# Mutational analysis of a minibinder against a DUF2489 domain-containing protein

The target is a DUF2489 domain-containing protein from an Acidobacteriota bacterium.

Target sequence: MNEEKRNSYLRKLVANARAIISYQVGLPVGCVKMNRLLYWLENEGEKLDFPVFGEYLETVREIPTGSERLECSRAALRRYDERLVPINIEYRERIIDACFEMVERFAAGEPD

Starting binder sequence: ELTPEEEFELLQVSFENILDDIRKTIKKLKKLLKNKKDSLPPEEIKELKELVVQLMKQMQEETNKFMEEFGEEDDEDEDEDEEEEEEEEEE

The predicted pose of the binder on its target:
């Protein structure tokens, strides 16, 4: 595979993991980016087993989380945000644990 | 549709969960720093320390948001300390 691309994606994956860990990006945006990076890594021949990001995204699939929120009324946004609270509570610890594993495996350690 | 009381309860649960999650994450970061200090590159040590700082700041921001919306306590016993107050409690 293209090792330069793979290493670039791994660095971005670690940076995104740190952003999620430190609350610099919300879970929907962070998980979209993470799922994209995992897909690109798989295309370069490195399949990583971190299903939680896709599971989260499927669970929130019908909830506006990006620029489409600008088209929603305040009442609608409040209802969407209320639906997100329990989902985020359910998933956040698993997402954070996955992010820590990524940082530990790819930022300082050598890949196996 | 939620009543105002149900909405407040949901926001309170969310706030408490976020604070608990931040505290757990800080403990994990501090443990990593303590256990891996000699085996991690200096750049990674710096990144981990910055994450702790960002999380402490985020905890303050989350508290401010909750208090602004629903926290109406006259809290006079709260000190402004920058120390590591997140040590474990006595058993």
């Amino acid at each position: 595979m293209n090792e330069e691309k793979r290493n670039s994606y791994l660095r971005k994956l670690v940076a995104n993991a740190r952003a999620i860990i430190s609350y610099q990006v919300g879970l929907p945006v962070g998980c979209v980016k993470m799922n994209r990076l995992l897909y690109w890594l798989e295309n370069e021949g490195e399949k990583l087993d971190f299903p939680v990001f896709g599971e989260y995204l499927e669970t929130v699939r019908e909830i506006p989380t990006g620029s489409e929120r600008l088209e929603c009324s305040r009442a609608a946004l409040r209802r969407y945000d209320e639906r997100l609270v329990p989902i985020n509570i359910e998933y956040r610890e698993r997402i954070i644990d996955a992010c820590f594993e990524m940082v530990e495996r790819f930022a300082a350690g050598e890949p196996d | 549709e939620l009543t105002p009381e149900e909405e407040f309860e949901l926001l309170q649960v969310s706030f408490e969960n976020i604070l608990d999650d931040i505290r757990k994450t800080i403990k994990k970061l501090k443990k990593l720093l303590k256990n891996k200090k000699d085996s991690l590159p200096p750049e990674e040590i710096k990144e981990l320390k910055e994450l702790v700082v960002q999380l402490m700041k985020q905890m303050q921001e989350e508290t401010n948001k909750f208090m602004e919306e629903f926290g109406e306590e006259d809290d006079e016993d709260e000190d402004e300390d920058e120390e590591e107050e997140e040590e474990e409690e006595e058993e």

All structures and binding outcomes described here come from computation rather than measurement.

## Trial 1. Positions 21 and 58

Mutating the binder's aspartate 21 to isoleucine and glutamine 58 to arginine is predicted to be neutral. In the first helix, Ile21 still lies against target Arg92 but loses the hydrogen bond to target Tyr23. In the second, Arg58 keeps the contact with Tyr23 and adds a hydrogen bond to its backbone. Binder Glu7 also gains a salt bridge to target Arg78. Gains and losses may cancel, and the starting design remains the current lead.

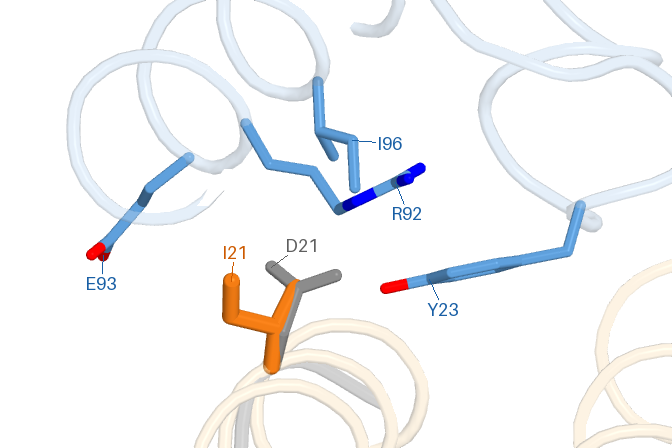
Aspartate 21 (gray) to isoleucine (orange), with target Tyr23, Arg92, Glu93 and Ile96 in blue. Only one of the repeated predictions is pictured each time, with dashes for its possible hydrogen bonds; a bond that most other predictions lack is treated as absent in the text.

## Trial 2. Position 22

Changing isoleucine 22 to leucine makes the design rank far worse. Ile22, in the first helix, rests against target Tyr23, whereas the variant has no reliably predicted binding mode. The two side chains are similar in size and hydrophobicity, which suggests that the position of the branch matters.

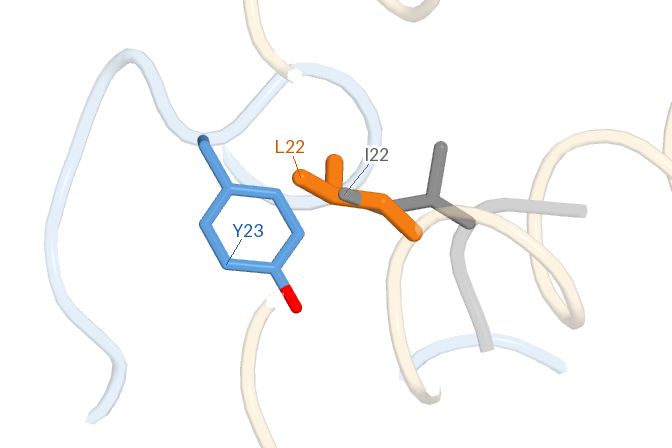
Isoleucine 22 to leucine, beside target Tyr23.

## Trial 3. Position 47

On mutation of glutamate 47 to serine, predicted affinity falls. Glu47 extends from the second helix to touch target Arg18. Serine is short and uncharged, so it may lose both reach and electrostatic attraction, although the variant's placement is too uncertain to confirm this.

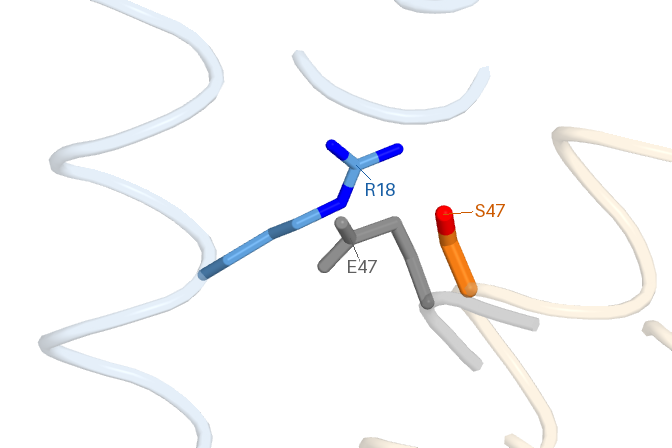
Glutamate 47 to serine, beside target Arg18.

## Trial 4. Position 28

The mutation of lysine 28 to tyrosine is predicted to be deleterious. From the first helix, Lys28 forms a salt bridge with target Asp97 and leans on target Phe100. The variant yields no dependable complex, plausibly because tyrosine offers nonpolar surface but cannot replace the positive charge.

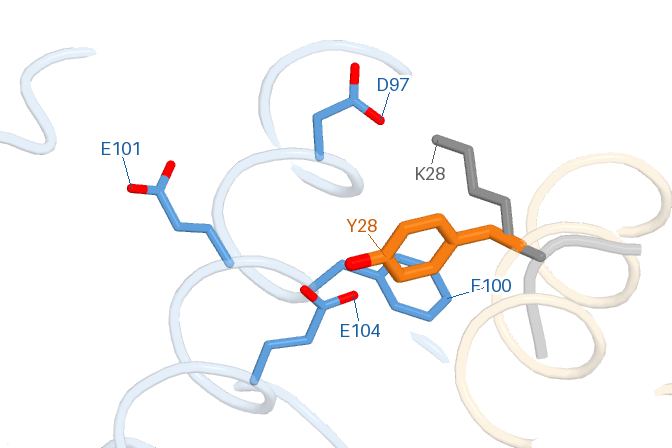
Lysine 28 to tyrosine, overlaid on the earlier pose, with target Asp97, Phe100, Glu101 and Glu104.

## Trial 5. Position 44

Converting glutamate 44 to tryptophan leaves the design far less likely to bind, by the model. The mutation removes a salt bridge between the second helix and target Arg18, and the binder's position becomes uncertain. The lost charge, the added bulk or both could be responsible.

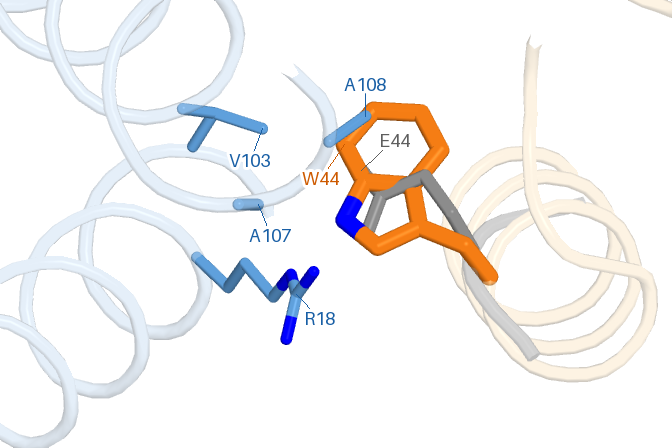
Glutamate 44 to tryptophan, overlaid on the earlier pose, with target Arg18, Val103, Ala107 and Ala108.

## Trial 6. Position 47

With glutamate 47 changed to aspartate, the design ranks worse. The contact with target Arg18 cannot be assessed, as the variant is not placed reliably. Aspartate keeps the charge but is one methylene shorter, so this result and the serine trial together suggest that length matters here.

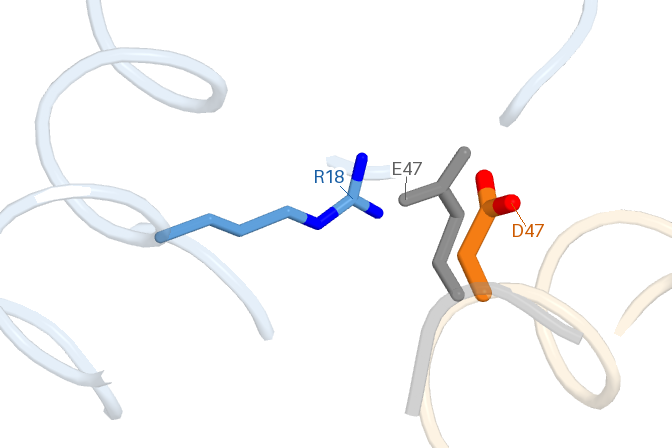
Glutamate 47 to aspartate, beside target Arg18.

## Trial 7. Position 21

Mutating aspartate 21 to glutamine makes the modelled interaction stronger, and the variant becomes the current lead. Gln21 stays against target Arg92 without the hydrogen bond to target Tyr23, while binder Glu44 gains contact with target Ala107. That hydrogen bond therefore seems dispensable, consistent with trial 1, but the contacts do not clearly explain the gain.

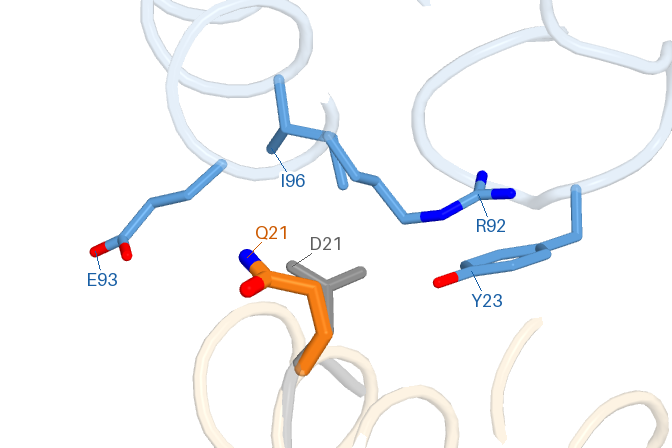
Aspartate 21 to glutamine, with target Tyr23, Arg92, Glu93 and Ile96.

## Trial 8. Positions 29 and 51

When leucine 29 to isoleucine is combined with leucine 51 to glutamine, predicted affinity falls steeply. Leu29 in the first helix meets target Phe100, and Leu51 in the second meets target Arg18. No trustworthy arrangement emerges for the variant. Altered branching or added polarity could disturb this packing, but the two effects cannot be separated.

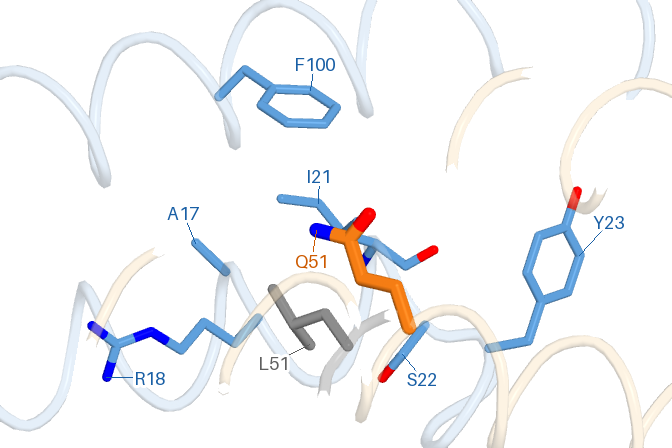
Leucine 51 to glutamine, overlaid on the earlier pose, with target residues including Arg18, Ile21 and Ser22.

## Trial 9. Position 18

Changing isoleucine 18 to valine is predicted to be beneficial, and the mutation is carried forward. Both side chains reach from the first helix to target Tyr23, so the contacts leave the improvement unexplained. The smaller valine may simply fit more comfortably beside the ring.

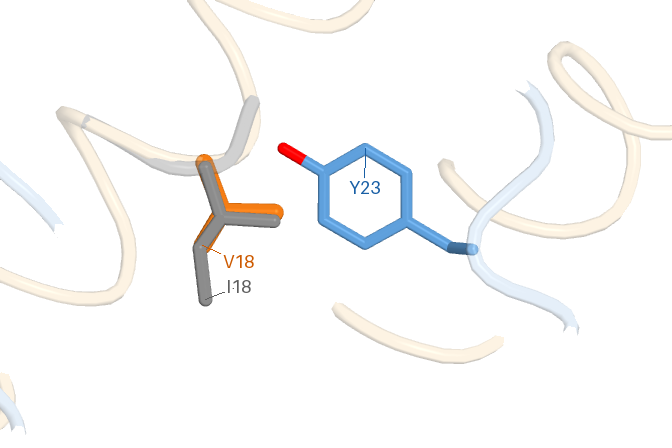
Isoleucine 18 to valine, beside target Tyr23.

## Trial 10. Position 44

The mutation of glutamate 44 to glutamine makes the modelled interaction much weaker. Glu44 pairs with target Arg18 and touches target Ala107, but the variant has no well-defined bound position. Glutamine is nearly the same size and uncharged, which points to the salt bridge as the feature that both it and tryptophan lack.

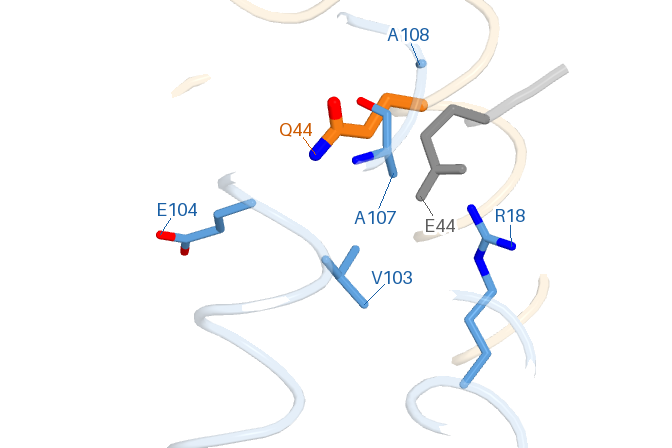
Glutamate 44 to glutamine, with target Arg18, Val103, Glu104, Ala107 and Ala108.

## Trial 11. Position 29

After mutation of leucine 29 to phenylalanine, the design ranks far worse. The ring keeps the contact with target Phe100 and also reaches target Ile21. Binder Thr25 shifts from target Phe100 to Ile96, and binder Ser14 and Leu55 lose target Val85 and Ser22, respectively. Binder Asn17 gains a hydrogen bond to target Arg92, and binder Glu44 meets target Ala108. The larger residue appears to displace the helices at a cost that the new contacts do not repay.

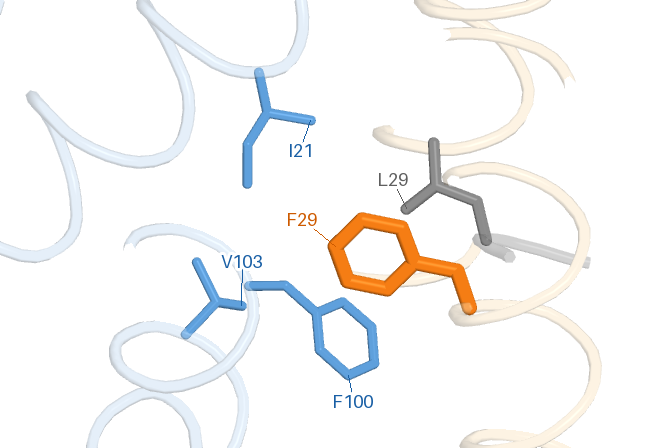
Leucine 29 to phenylalanine, with target Ile21, Phe100 and Val103.

## Trial 12. Position 25

Mutating threonine 25 to phenylalanine is predicted to be strongly deleterious. Thr25 sits in the first helix against target Phe100. The variant cannot be positioned with confidence, perhaps because a space suited to threonine cannot hold an aromatic ring.

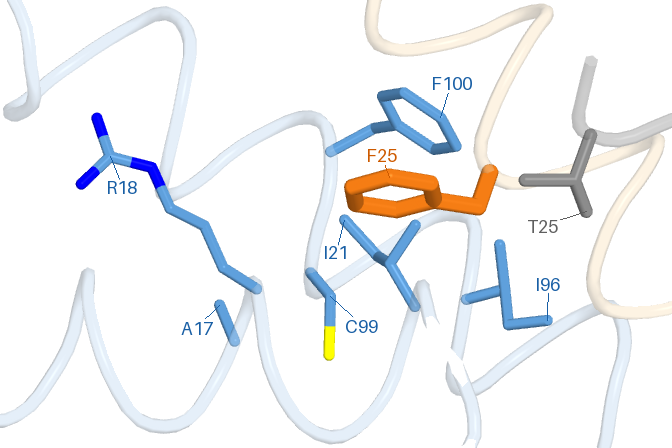
Threonine 25 to phenylalanine, overlaid on the earlier pose, with target residues including Ile21, Ile96 and Phe100.

## Trial 13. Position 32

With leucine 32 changed to phenylalanine, predicted affinity falls sharply. Leu32 touches target Glu104, and the ring adds target Phe100 and Val103. Binder Thr25 and Lys36 gain contacts with target Ile96 and Glu104, respectively, and binder Lys28 gains a salt bridge to target Glu93. At the other end of the first helix, however, Leu10 leaves target Glu82 and Val85, and binder Glu7 moves away from Glu82. Extra bulk at one end may lever the other end off the target.

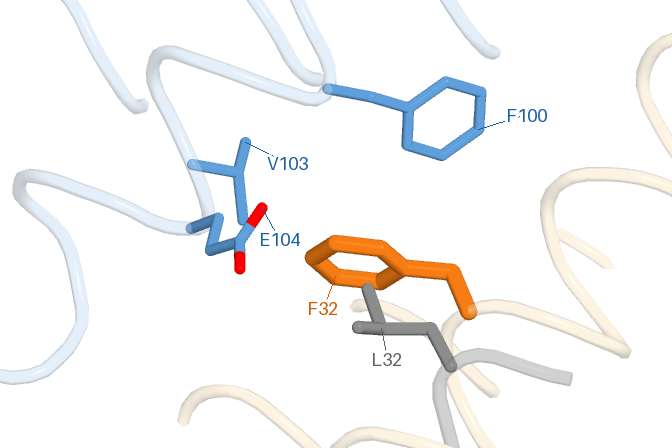
Leucine 32 to phenylalanine, with target Phe100, Val103 and Glu104.

## Trial 14. Position 14

Converting serine 14 to glutamate makes the design much less likely to bind, by the model. This first-helix position still touches target Val85, while binder Pro41 loses target Ala108. A long, charged residue may be poorly suited to a hydrophobic neighbor, though the contacts hardly account for so large an effect.

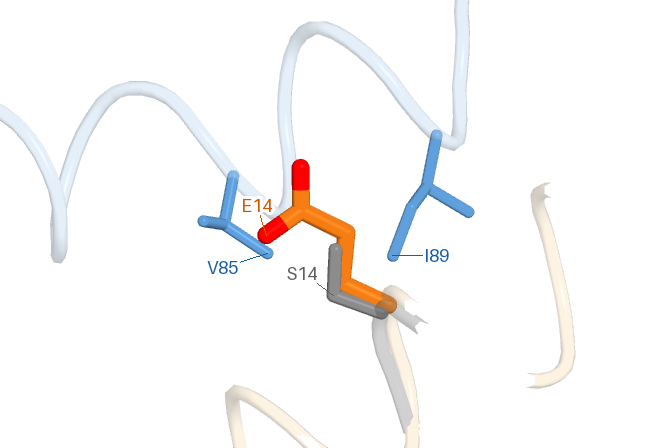
Serine 14 to glutamate, with target Val85 and Ile89.

## Trial 15. Position 18

On mutation of valine 18 to asparagine, predicted affinity rises, and this design becomes the current lead. Asn18 preserves the packing against target Tyr23 and adds a hydrogen bond to it. Tyrosine offers both a ring and a polar group, and a compact amide seems able to exploit that combination.

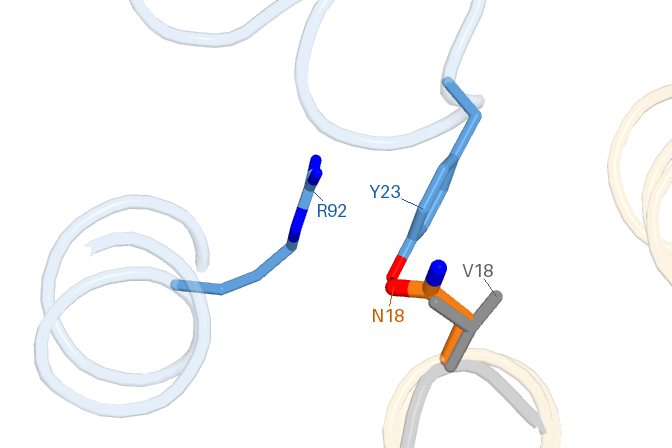
Valine 18 to asparagine, with target Tyr23 and Arg92.

## Trial 16. Positions 18 and 47

A design combining asparagine 18 to tyrosine with glutamate 47 to threonine ranks far worse. The original residues engage target Tyr23 and Arg18, respectively, and the variant's binding mode is unresolved. Tyrosine may crowd Tyr23, while threonine shortens position 47 as serine and aspartate do. Neither mutation can be assigned the loss alone.

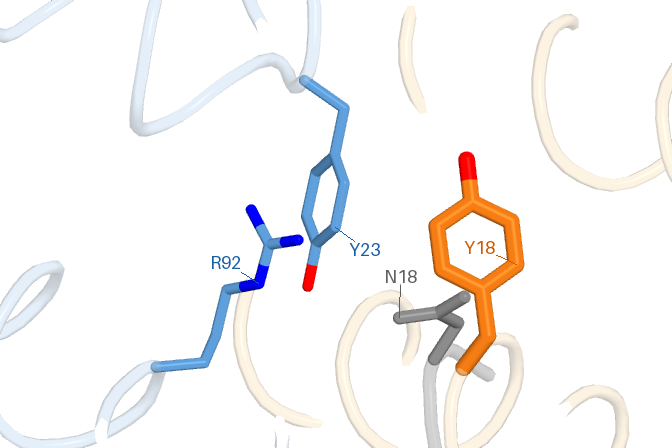
Asparagine 18 to tyrosine, with target Tyr23 and Arg92.

## Trial 17. Position 51

Changing leucine 51 to phenylalanine makes the modelled interaction far weaker. Leu51 lies against target Arg18, which binder Glu44 and Glu47 also contact. A rigid ring might disrupt this cluster, but there is no reliable structure of the variant to show it.

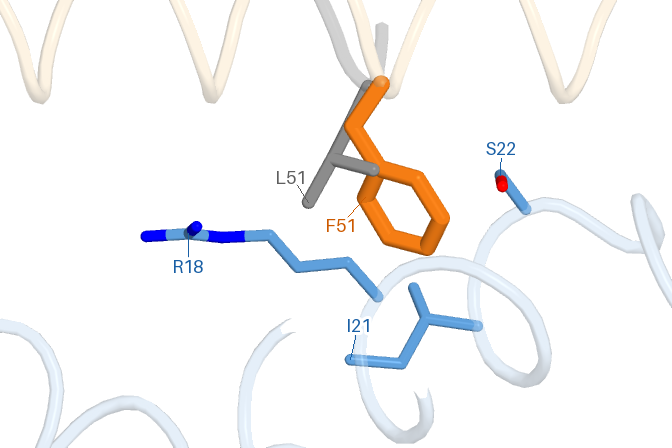
Leucine 51 to phenylalanine, overlaid on the earlier pose, with target Arg18, Ile21 and Ser22.

## Trial 18. Positions 7 and 40

Together, glutamate 7 to arginine and leucine 40 to tryptophan are predicted to be beneficial, and both enter the current lead. In the first helix, Glu7 lies close to the like-charged target Glu82. Arg7 forms a salt bridge with it instead, although it also rests against the positive target Arg78. In the loop between the helices, Leu40 has no persistent target contact, whereas Trp40 covers target Val103, Glu104, Ala107 and Ala108. Binder Leu32 also picks up contact with Glu104. Charge pairing and added packing are both plausible contributors, and neither is tested alone.

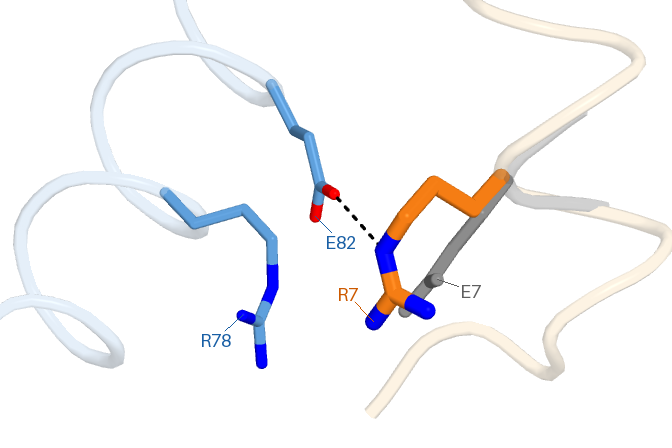
Glutamate 7 to arginine, with target Arg78 and Glu82.

## Trial 19. Position 22

Repeated in the current lead, isoleucine 22 to leucine is predicted to be strongly deleterious. As in trial 2, a design with Ile22 against target Tyr23 gives way to one with no dependable placement. The apparent need for isoleucine's shape thus survives the changes at neighboring binder positions 18 and 21.

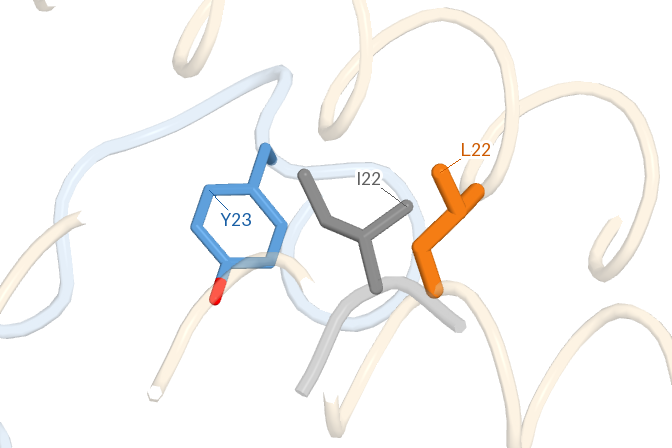
Isoleucine 22 to leucine, overlaid on the earlier pose, beside target Tyr23.

## The final design

The best design comes from trial 18. It ranks far better than the start and has a confidently predicted interface. Its net mutations are glutamate 7 to arginine, isoleucine 18 to asparagine (by way of valine), aspartate 21 to glutamine and leucine 40 to tryptophan.

Final binder sequence: ELTPEERFELLQVSFENNLDQIRKTIKKLKKLLKNKKDSWPPEEIKELKELVVQLMKQMQEETNKFMEEFGEEDDEDEDEDEEEEEEEEEE

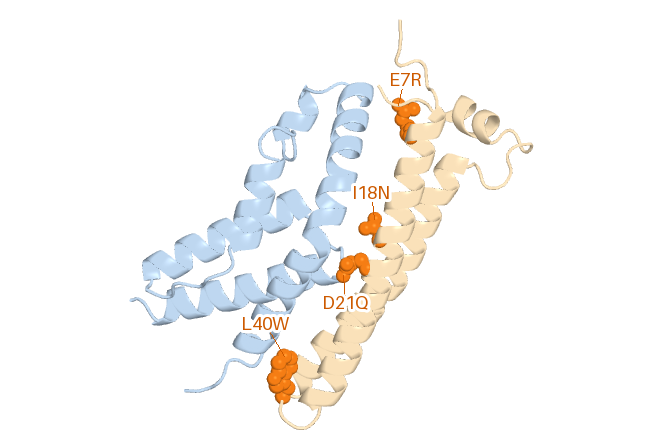
The final complex, with the target in pale blue, the binder in pale orange and side chains that differ from the start as orange spheres.

## What the predictions favor

Around target Tyr23, the predictions favor isoleucine at binder position 22 and a compact residue at 18, preferably the hydrogen-bonding asparagine. Glutamine is preferred to aspartate at binder position 21, where it finally lies against target Arg92, Glu93 and Ile96.

Target Arg18 is best served by a negative charge at binder position 44, a full-length glutamate at 47 and leucine at 51. Along target Phe100, the favored binder residues are Thr25, Leu29 and Leu32, with Lys28 supplying a positive charge for target Asp97. Binder Arg7 and Trp40 are favored as a pair, one complementing target Glu82 and the other covering the patch around target Val103 and Ala107.

The predictions argue against phenylalanine at binder positions 25, 29, 32 and 51, glutamate at 14, leucine at 22, shorter residues at 47, and removal of the salt bridges at 28 and 44. The only aromatic substitution retained occupies a loop position with no steady prior contact. Where the helices already meet the target, the model favors close fit and matched charge over added bulk.